# Nanobody substitutions against a TIGR01244 family phosphatase

The target is a TIGR01244 family phosphatase from Reinekea; the binder is a nanobody.

Target sequence: MSWTQIADNYFVSPQITLADVEEASRQGFDTIICNRPDAEDPGQPTFEEISAAATRAGMACIHIPMVNINISSAQVEALKPIVAEDKKVLAYCRSGRRSAVLFEATTQG

Starting nanobody sequence: EVQLVESGGGVVQPGGSLRLSCVASRITVSESDMAWYRQTPGNQRDWLATILSDGETGYADSVKGRFTVSRDNAKNTVYLQMNSLRPEDTALYYCRDITNGYWGQGTLVTVSS

Here is the predicted structure of the unmutated complex.
Amino acid sequence: MSWTQIADNYFVSPQITLADVEEASRQGFDTIICNRPDAEDPGQPTFEEISAAATRAGMACIHIPMVNINISSAQVEALKPIVAEDKKVLAYCRSGRRSAVLFEATTQG
Amino acid sequence: EVQLVESGGGVVQPGGSLRLSCVASRITVSESDMAWYRQTPGNQRDWLATILSDGETGYADSVKGRFTVSRDNAKNTVYLQMNSLRPEDTALYYCRDITNGYWGQGTLVTVSS
Repeated sequence: MSWTQIADNYFVSPQITLADVEEASRQGFDTIICNRPDAEDPGQPTFEEISAAATRAGMACIHIPMVNINISSAQVEALKPIVAEDKKVLAYCRSGRRSAVLFEATTQG
Repeated sequence: EVQLVESGGGVVQPGGSLRLSCVASRITVSESDMAWYRQTPGNQRDWLATILSDGETGYADSVKGRFTVSRDNAKNTVYLQMNSLRPEDTALYYCRDITNGYWGQGTLVTVSS
């Protein structure tokens, strides 16, 4: 399984598919976070496509795009309220590494 | 036992520079994602910079352009070069092995006229 748990309710992943969104719903995830800008690779699902699938499956879907691991205050502030809630999160980018760095930058680890 | 030992802190005037070192034992820094944090009294630790195992680096807005994270694999050491220091940079600075979850003990930096 390519979903890596990095905290009690926080998982990171490489690019997810529409089928992965359905699987996340079955596994009780509440929120999908997309840390990937649109159009990084040919054939990449857009944020809008993933968000629509998440909504149909009863999950929130939030876009906090990152082009690299320089972390802006805006990115941290966008993630803070999500990690403060007692909800199960799946965050993704191309490989999951940007998603993991943002989480670490927002929390004490 | 794994140890991360920070050094290089001290007192410096505004606009000055310091280089912090974090010497690791019982882990290999080039196989870990390593980071620097700082803490002021009464506050949580703030993330400053990360160096990934593959060498990619990233910075918080507050330090980008002034601080540089690097490492020397032969010495098993991570560095934080701090330039253009300001009084608000006064803090206890910590090295962290993110991959394995270890913290150092901290080194104090005071920026004061």

The structures and effects described here are all computed by a structural model; they are plausible, but none has been measured.

1. The first variant carries Asp33→Tyr/Thr57→Phe/Arg96→Gln on the starting design. Asp33, in the first CDR loop, forms a salt bridge with the target's Arg97. Thr57, in the second, lightly touches target Ile69 and Asn70, and Arg96, in the third, does the same to target Glu104 and Gly109. If Asp33→Tyr/Thr57→Phe/Arg96→Gln were made, binding of this nanobody to the target would probably be severely compromised. The model finds no reliable placement, so no new contacts can be read. Losing the negative charge that faces Arg97 may contribute, but the three changes cannot be separated. The starting design remains the reference.

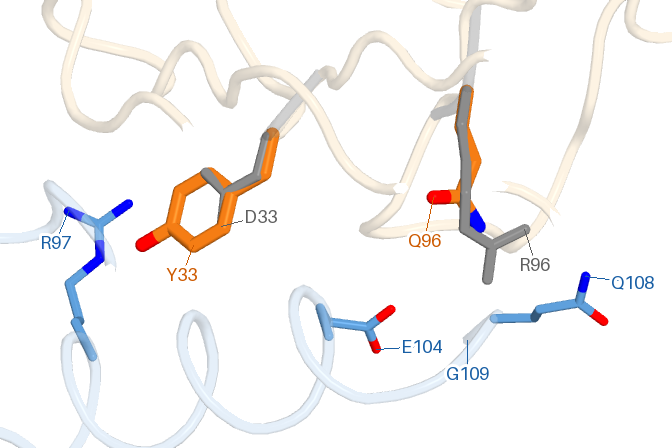
Asp33→Tyr and Arg96→Gln laid onto the earlier design's pose, with target residues Arg97, Glu104, Gln108 and Gly109; old side chains are gray, new ones orange and target residues blue. Throughout, dashed lines are the polar contacts of just the one model drawn; a bond that most other predictions lack is treated as absent in the text.

2. The next variant makes Ser53→Trp/Gly58→Met, both in the second CDR loop of the starting design. Ser53 makes slight contact with the target's Arg97, and Gly58 with target Ile69 and Asn70. As a result of Ser53→Trp/Gly58→Met, predicted affinity decreases sharply. Again the model cannot settle on a binding arrangement. Both new side chains are much larger than the ones they replace, so crowding is a reasonable suspicion, though which one matters is unknown. Neither substitution is kept.

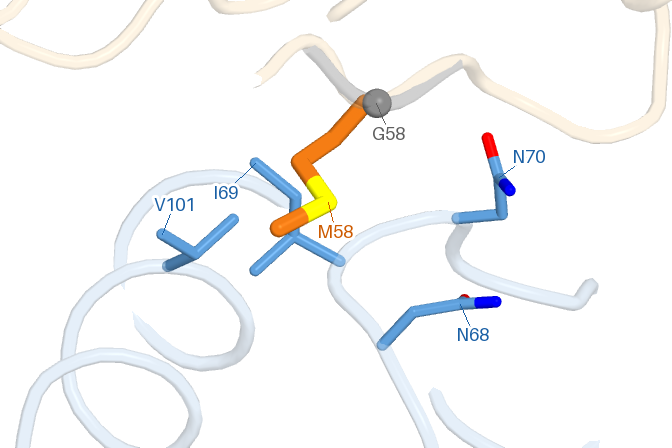
Gly58→Met laid onto the earlier design's pose, with target residues Asn68, Ile69, Asn70 and Val101.

3. Here Thr50→Met is made alone on the starting design. Thr50 lies at the start of the second CDR loop and only brushes the target's Ile69. Annotation for the binder: Thr50→Met makes it bind the target better, by prediction. Met50 now packs against target Val101 and Glu104, both on a helix. Nearby, the nanobody's Leu52 gains packing on Val101 and its Tyr37 on target Gln108. A longer, nonpolar side chain probably suits the greasy surface around Val101 better than a short, polar one. Met50 is carried forward in the new reference.

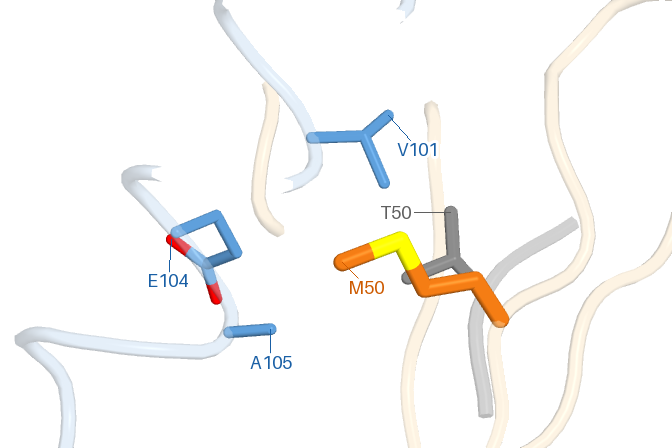
Thr50→Met, with target residues Val101, Glu104 and Ala105.

4. On the Met50 reference, this variant combines Ser53→Gly/Tyr59→Leu/Ile98→Met. Ser53 grazes the target's Arg97. Tyr59 makes backbone hydrogen bonds to target Asn70 and Ile71, and Ile98, in the third CDR loop, packs on target Glu104. For binding to the target, Ser53→Gly/Tyr59→Leu/Ile98→Met is predicted to be harmful. Yet all three positions keep their listed contacts; Leu59 can do so because those hydrogen bonds come from the backbone. The losses lie elsewhere: Tyr37 gives up its hydrogen bond to the backbone of Glu104, Met50 trades Glu104 for Ile69, and Leu52 leaves Val101. The contacts do not show which substitution causes this. The reference is unchanged.

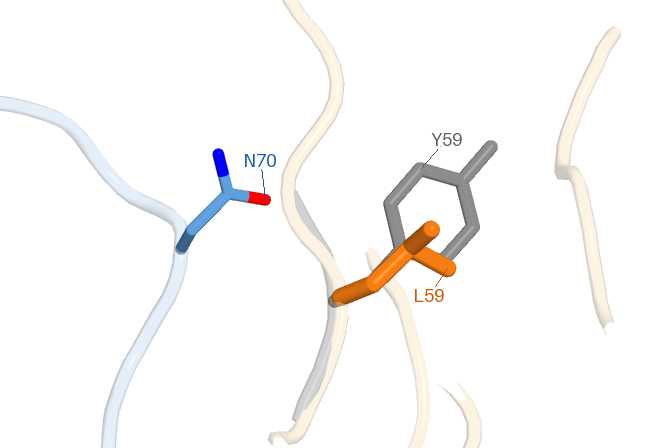
Tyr59→Leu, with target residue Asn70.

5. Two residues of the third CDR loop change next, as Arg96→Asn/Ile98→His. In the reference, Arg96 forms a salt bridge with the target's Glu104 and both hydrogen-bonds to and packs on target Gln108, while Ile98 packs on Glu104. Carrying Arg96→Asn/Ile98→His, the nanobody is expected to attach to the target far less firmly. His98 still packs on Glu104, but Asn96 has no lasting contact. Ser53 gains a hydrogen bond to Arg97, while Tyr37, Met50 and Leu52 lose the same contacts as in the previous variant. Asn carries no charge to answer Glu104, which may explain part of the drop. The Met50 reference stands.

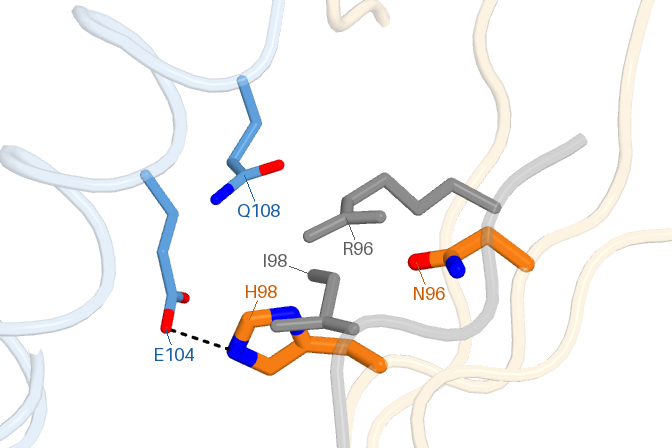
Ile98→His and Arg96→Asn, with target residues Glu104 and Gln108.

6. This variant brings Asp33→Glu/Leu52→Tyr/Tyr59→Asp to the same reference. Asp33 now only skims the target's Arg97. Leu52, in the second CDR loop, packs on target Ile69, Arg97 and Val101, and Tyr59 holds Asn70 and Ile71 through its backbone. Asp33→Glu/Leu52→Tyr/Tyr59→Asp within the binding region is predicted to disfavor binding to the target strongly. No dependable pose emerges. Position 33 keeps its negative charge, so loss of that charge cannot be the reason; the bulkier Tyr52 may fit poorly where Leu52 sat. The reference does not move.

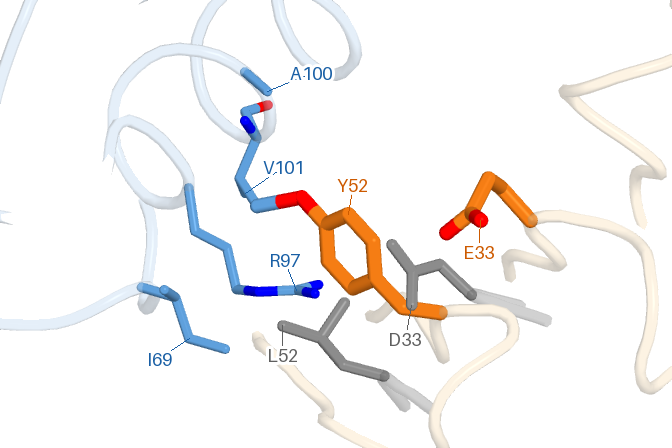
Leu52→Tyr and Asp33→Glu, with target residues Ile69, Arg97, Ala100 and Val101.

7. Asp33→Ser/Leu52→Pro/Asp54→Tyr comes next, again on the Met50 reference. Asp33 and Leu52 have the contacts just described, and Asp54, also in the second CDR loop, forms a salt bridge with the target's Arg97. If Asp33→Ser/Leu52→Pro/Asp54→Tyr were made, binding would probably be severely compromised. The nanobody has no trustworthy position on the target. Two negative charges near Arg97 disappear together, a likely contributor, although Leu52→Pro could also be responsible. All three substitutions are dropped.

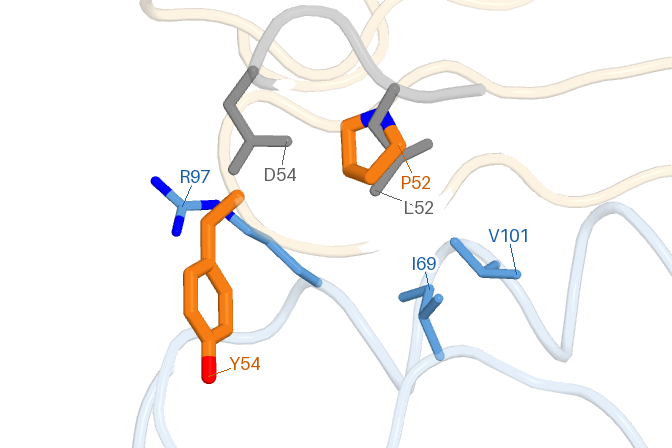
Leu52→Pro and Asp54→Tyr, with target residues Ile69, Arg97 and Val101.

8. The next pair is Asp54→Arg/Glu56→Leu, in the second CDR loop of the reference. Asp54 makes the salt bridge with the target's Arg97, and Glu56 packs on target Ile69. As a result of Asp54→Arg/Glu56→Leu, predicted affinity falls steeply. The model offers no convincing complex. Arg54 would place a positive charge where the target already presents one, so repulsion is a likely cause, with the share due to Leu56 unresolved. The reference keeps Asp54 and Glu56.

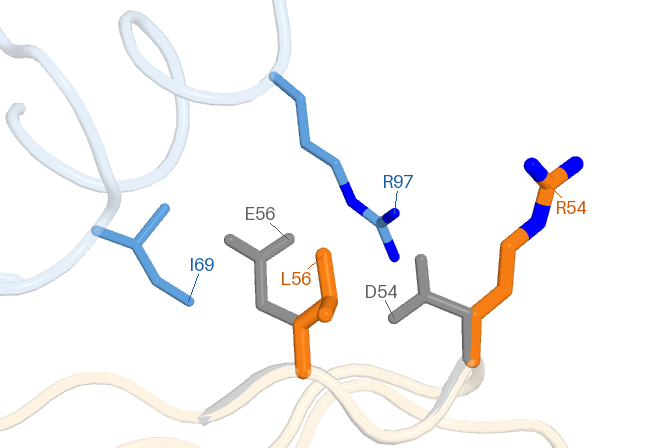
Glu56→Leu and Asp54→Arg laid onto the earlier design's pose, with target residues Ile69 and Arg97.

9. Asp33→Phe/Leu52→Arg/Asp54→Lys changes three residues that all reach the target's Arg97 in the reference: Asp33 lightly, Leu52 by packing, and Asp54 by a salt bridge. Annotation for the binder: Asp33→Phe/Leu52→Arg/Asp54→Lys makes it bind the target much worse, by prediction. Once more, no firm pose results. Two acidic residues are lost and two basic ones added around a basic target residue, so charge repulsion probably contributes. The Met50 design is still the one to beat.

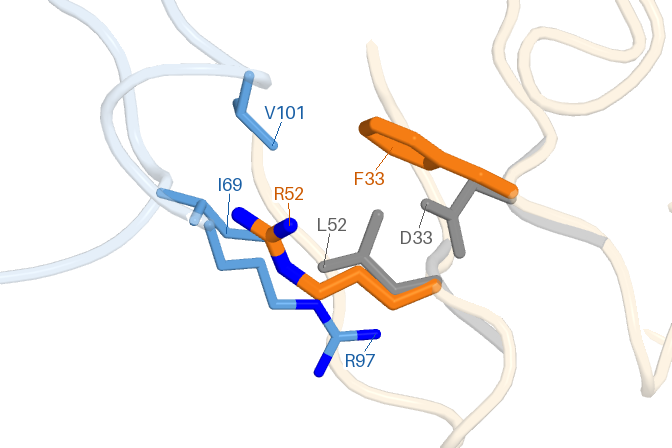
Leu52→Arg and Asp33→Phe laid onto the earlier design's pose, with target residues Ile69, Arg97 and Val101.

10. Met50→Val/Leu52→Met changes two nonpolar residues of the second CDR loop. Met50 packs on the target's Val101 and Glu104; Leu52 packs on Ile69, Arg97 and Val101. For binding to the target, Met50→Val/Leu52→Met is predicted to be beneficial. Met52 keeps all of Leu52's contacts, whereas Val50 only grazes Ile69 and Val101. The nanobody's Trp47 gains packing on Val101, and Tyr37 loses its packing on Gln108. Both positions remain nonpolar, which suits this surface; the gain belongs to the pair, since neither change is tested alone. Val50 and Met52 enter the new reference.

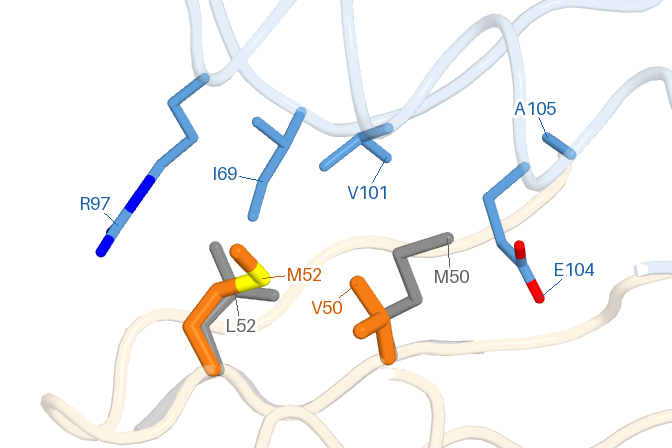
Leu52→Met and Met50→Val, with target residues Ile69, Arg97, Val101, Glu104 and Ala105.

11. On the Val50/Met52 reference, the variant is Gly58→Val/Arg96→Glu/Ile98→Pro. Gly58 lightly meets the target's Ile69 and Asn70. Arg96 forms a salt bridge with target Glu104 and packs on Gly109, and Ile98 packs on Glu104. Carrying Gly58→Val/Arg96→Glu/Ile98→Pro, the nanobody is expected to attach to the target much less firmly. The model cannot place it with confidence. Glu96 would set negative against negative at Glu104, a plausible reason, though the other two changes may also hurt. The reference is retained.

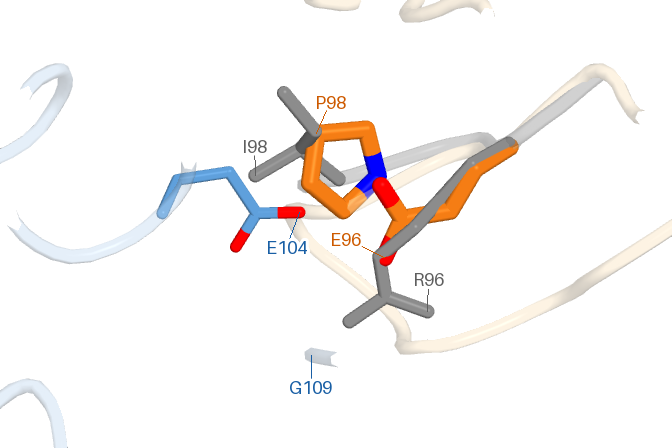
Ile98→Pro and Arg96→Glu laid onto the earlier design's pose, with target residues Glu104 and Gly109.

12. Glu56→Phe/Ile98→Asn is tried on the same reference. Glu56 packs on the target's Ile69 and forms a salt bridge with Arg97; Ile98 packs on Glu104. Glu56→Phe/Ile98→Asn within the binding region is predicted to disfavor binding to the target strongly. The nanobody shifts to a different pose, in which Phe56 packs on target Ile6 and Glu104 and Asn98 hydrogen-bonds to target Thr4. Phe cannot replace the charge pairing with Arg97, which may help unseat the original arrangement, but the pair leaves this unproven. Neither change is adopted.

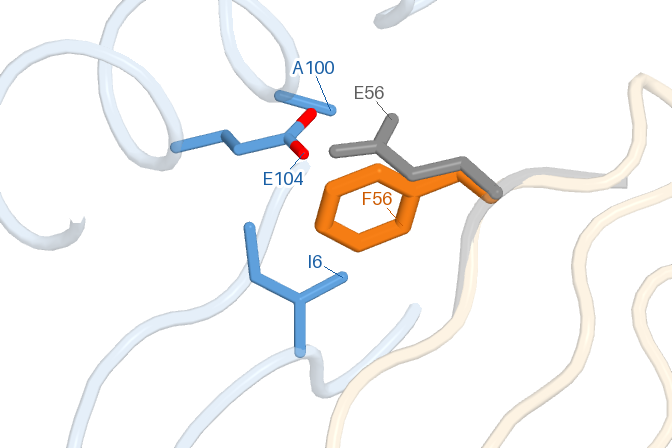
Glu56→Phe, with the old binder laid onto the new pose and target residues Ile6, Ala100 and Glu104.

13. This variant joins Val50→Thr/Arg96→Asn. Val50 touches the target's Ile69 and Val101 lightly; Arg96 forms a salt bridge with Glu104 and packs on Gly109. If Val50→Thr/Arg96→Asn were made, binding would probably be severely compromised. Thr50 packs on Ile69, but Asn96 finds no stable partner. Tyr37 gains packing on Gln108 and Ser53 a hydrogen bond to Arg97. Against that, Trp47 loses Val101, Glu56 its salt bridge with Arg97, and Asp61 a backbone hydrogen bond with Ile71. The missing charge at position 96 is a likely factor, not an isolated one. The reference holds.

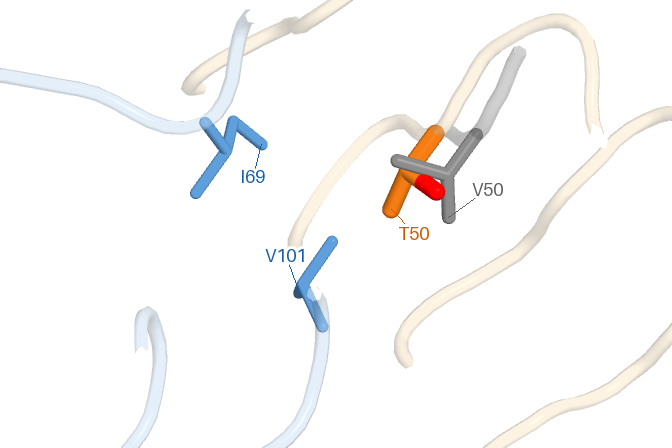
Val50→Thr, with target residues Ile69 and Val101.

14. Asp54→Leu is made alone on the reference, where Asp54 forms a salt bridge with the target's Arg97. As a result of Asp54→Leu, predicted affinity decreases. Leu54 has no steady contact with the target. Because nothing else is changed, the loss can be assigned to this position, and the likely reason is that an uncharged side chain cannot pair with Arg97. Asp54 stays.

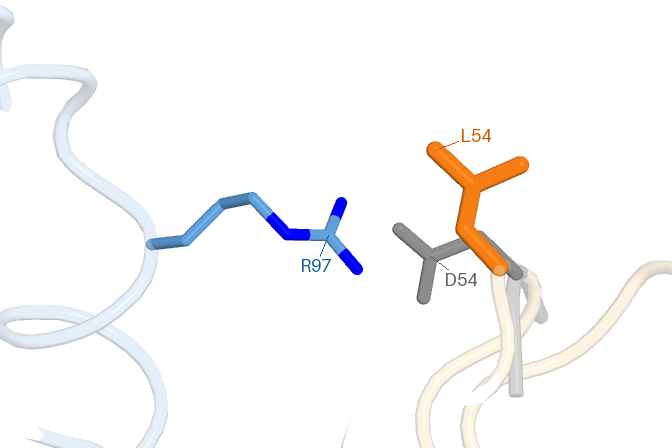
Asp54→Leu, with target residue Arg97.

15. Thr57→Leu/Ile98→Arg follows. Thr57 makes light contact with the target's Ile69 and Asn70, and Ile98 packs on Glu104. Annotation for the binder: Thr57→Leu/Ile98→Arg makes it bind the target about equally well, by prediction. Leu57 touches the same residues just as lightly. Arg98 still packs on Glu104 and adds a salt bridge to it, while Arg96 loses its own. One charge pairing appears to replace the other, which would fit the level result. The pair is not carried forward.

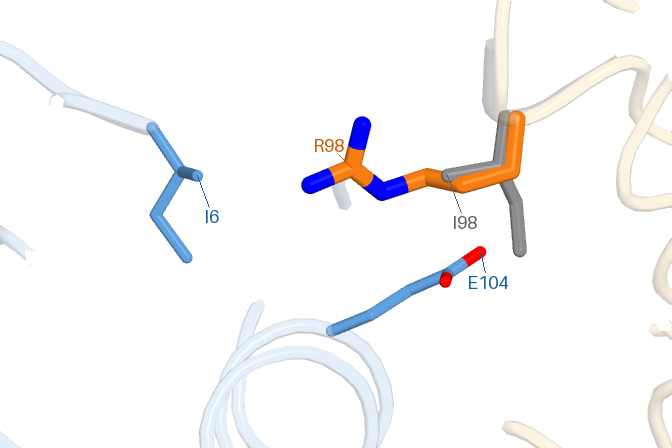
Ile98→Arg, with target residues Ile6 and Glu104.

16. Thr57→Val is now made by itself on the reference, where Thr57 lightly touches the target's Ile69 and Asn70. For binding to the target, Thr57→Val is predicted to be largely inconsequential. Val57 makes the same light contacts. The two side chains are similar in size, and so shallow a contact probably has little to gain or lose. The reference keeps Thr57.

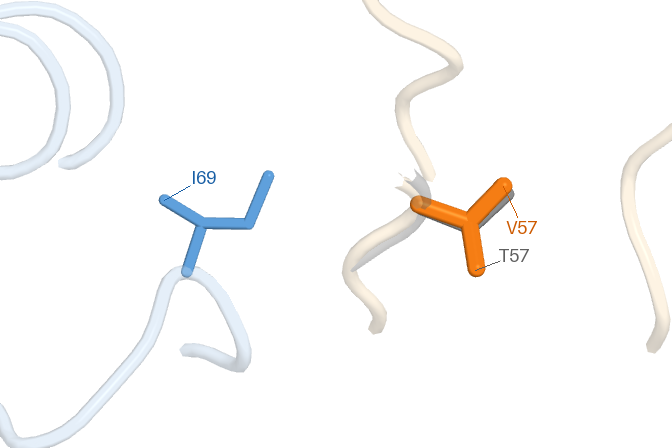
Thr57→Val, with target residue Ile69.

17. Asp54→Thr/Arg96→His alters both charged partners in one variant. Asp54 forms its salt bridge with the target's Arg97; Arg96 has one with Glu104 and packs on Gly109. Carrying Asp54→Thr/Arg96→His, the nanobody is expected to attach to the target less firmly. Thr54 and His96 only graze Arg97 and Glu104, respectively. Both salt bridges are gone, the probable reason for the decline, without showing how much each one counts. The reference is unaltered.

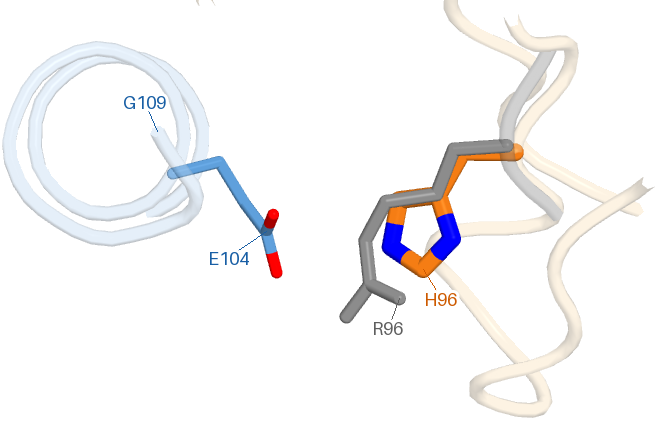
Arg96→His, with target residues Glu104 and Gly109.

18. Thr57→Val/Ile98→Asn/Gly101→Lys is made on the Val50/Met52 reference. Thr57 lightly touches the target's Ile69 and Asn70, Ile98 packs on Glu104, and Gly101, late in the third CDR loop, has no steady contact. Thr57→Val/Ile98→Asn/Gly101→Lys within the binding region is predicted to favor binding to the target. Val57 and Asn98 preserve the earlier contacts, while Lys101 forms a salt bridge with Glu104 and a hydrogen bond to the backbone of target Ile6. Since Thr57→Val is neutral alone, the new charge pairing from Lys101 is the likeliest source of the gain, though Asn98 is not separated from it. All three substitutions are carried forward.

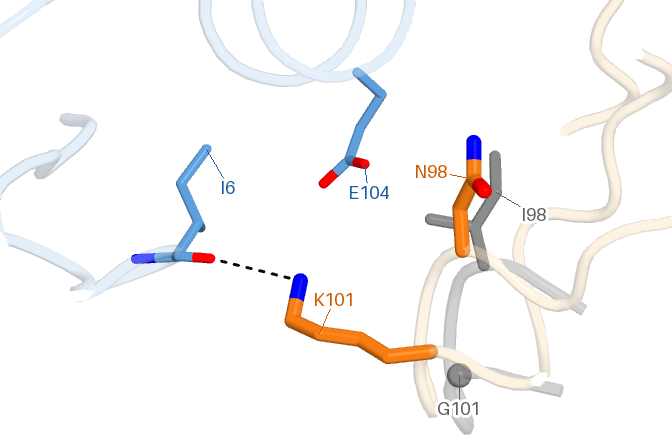
Ile98→Asn and Gly101→Lys, with target residues Ile6 and Glu104.

This last variant is the best design overall, predicted to bind far better than the starting one. It differs from it by Thr50→Val, Leu52→Met, Thr57→Val, Ile98→Asn and Gly101→Lys.

Final nanobody sequence: EVQLVESGGGVVQPGGSLRLSCVASRITVSESDMAWYRQTPGNQRDWLAVIMSDGEVGYADSVKGRFTVSRDNAKNTVYLQMNSLRPEDTALYYCRDNTNKYWGQGTLVTVSS

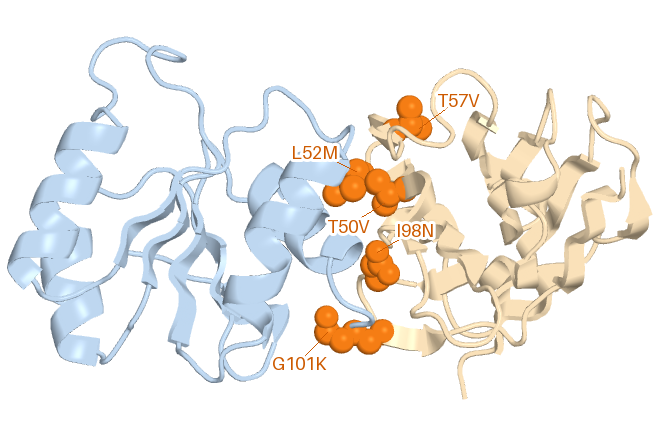
The whole final complex, with the target pale blue, the nanobody pale orange and the side chains that differ from the start shown as orange spheres.

The predictions favor a binder that matches two opposite charges on the target and covers the nonpolar surface between them. For the target's Arg97, an acidic residue at position 54 is the best-supported need: Leu alone weakens predicted binding, and variants with Tyr, Arg, Lys or Thr there also fare worse. Glu56 adds to this pairing, and Asp33 lies close by, but both were changed only in company, so their individual weight is uncertain.

For the target's Glu104, the predictions favor basic residues from the third CDR loop. Every variant that replaces Arg96 loses ground, always alongside other changes. Arg98 can apparently take over its salt bridge, and Lys101 likely adds a useful one. Position 98 itself is tolerant: Asn or Arg can be accommodated in the right setting.

Around Ile69 and Val101, nonpolar side chains at positions 50 and 52 are favored. Met improves on Thr at 50 in the starting design, and Val50 with Met52 does better still. Tyr, Pro and Arg at 52 appear only in failed combinations, so they are best avoided without being proven culprits. Tyr59 holds the loop at Asn70 and Ile71 through its backbone, so its side chain may matter less than the path of the chain. Position 57 offers little leverage, and bulky replacements at 53 and 58 carry risk. Above all, the predictions advise against placing a positive charge near Arg97 or a negative one near Glu104.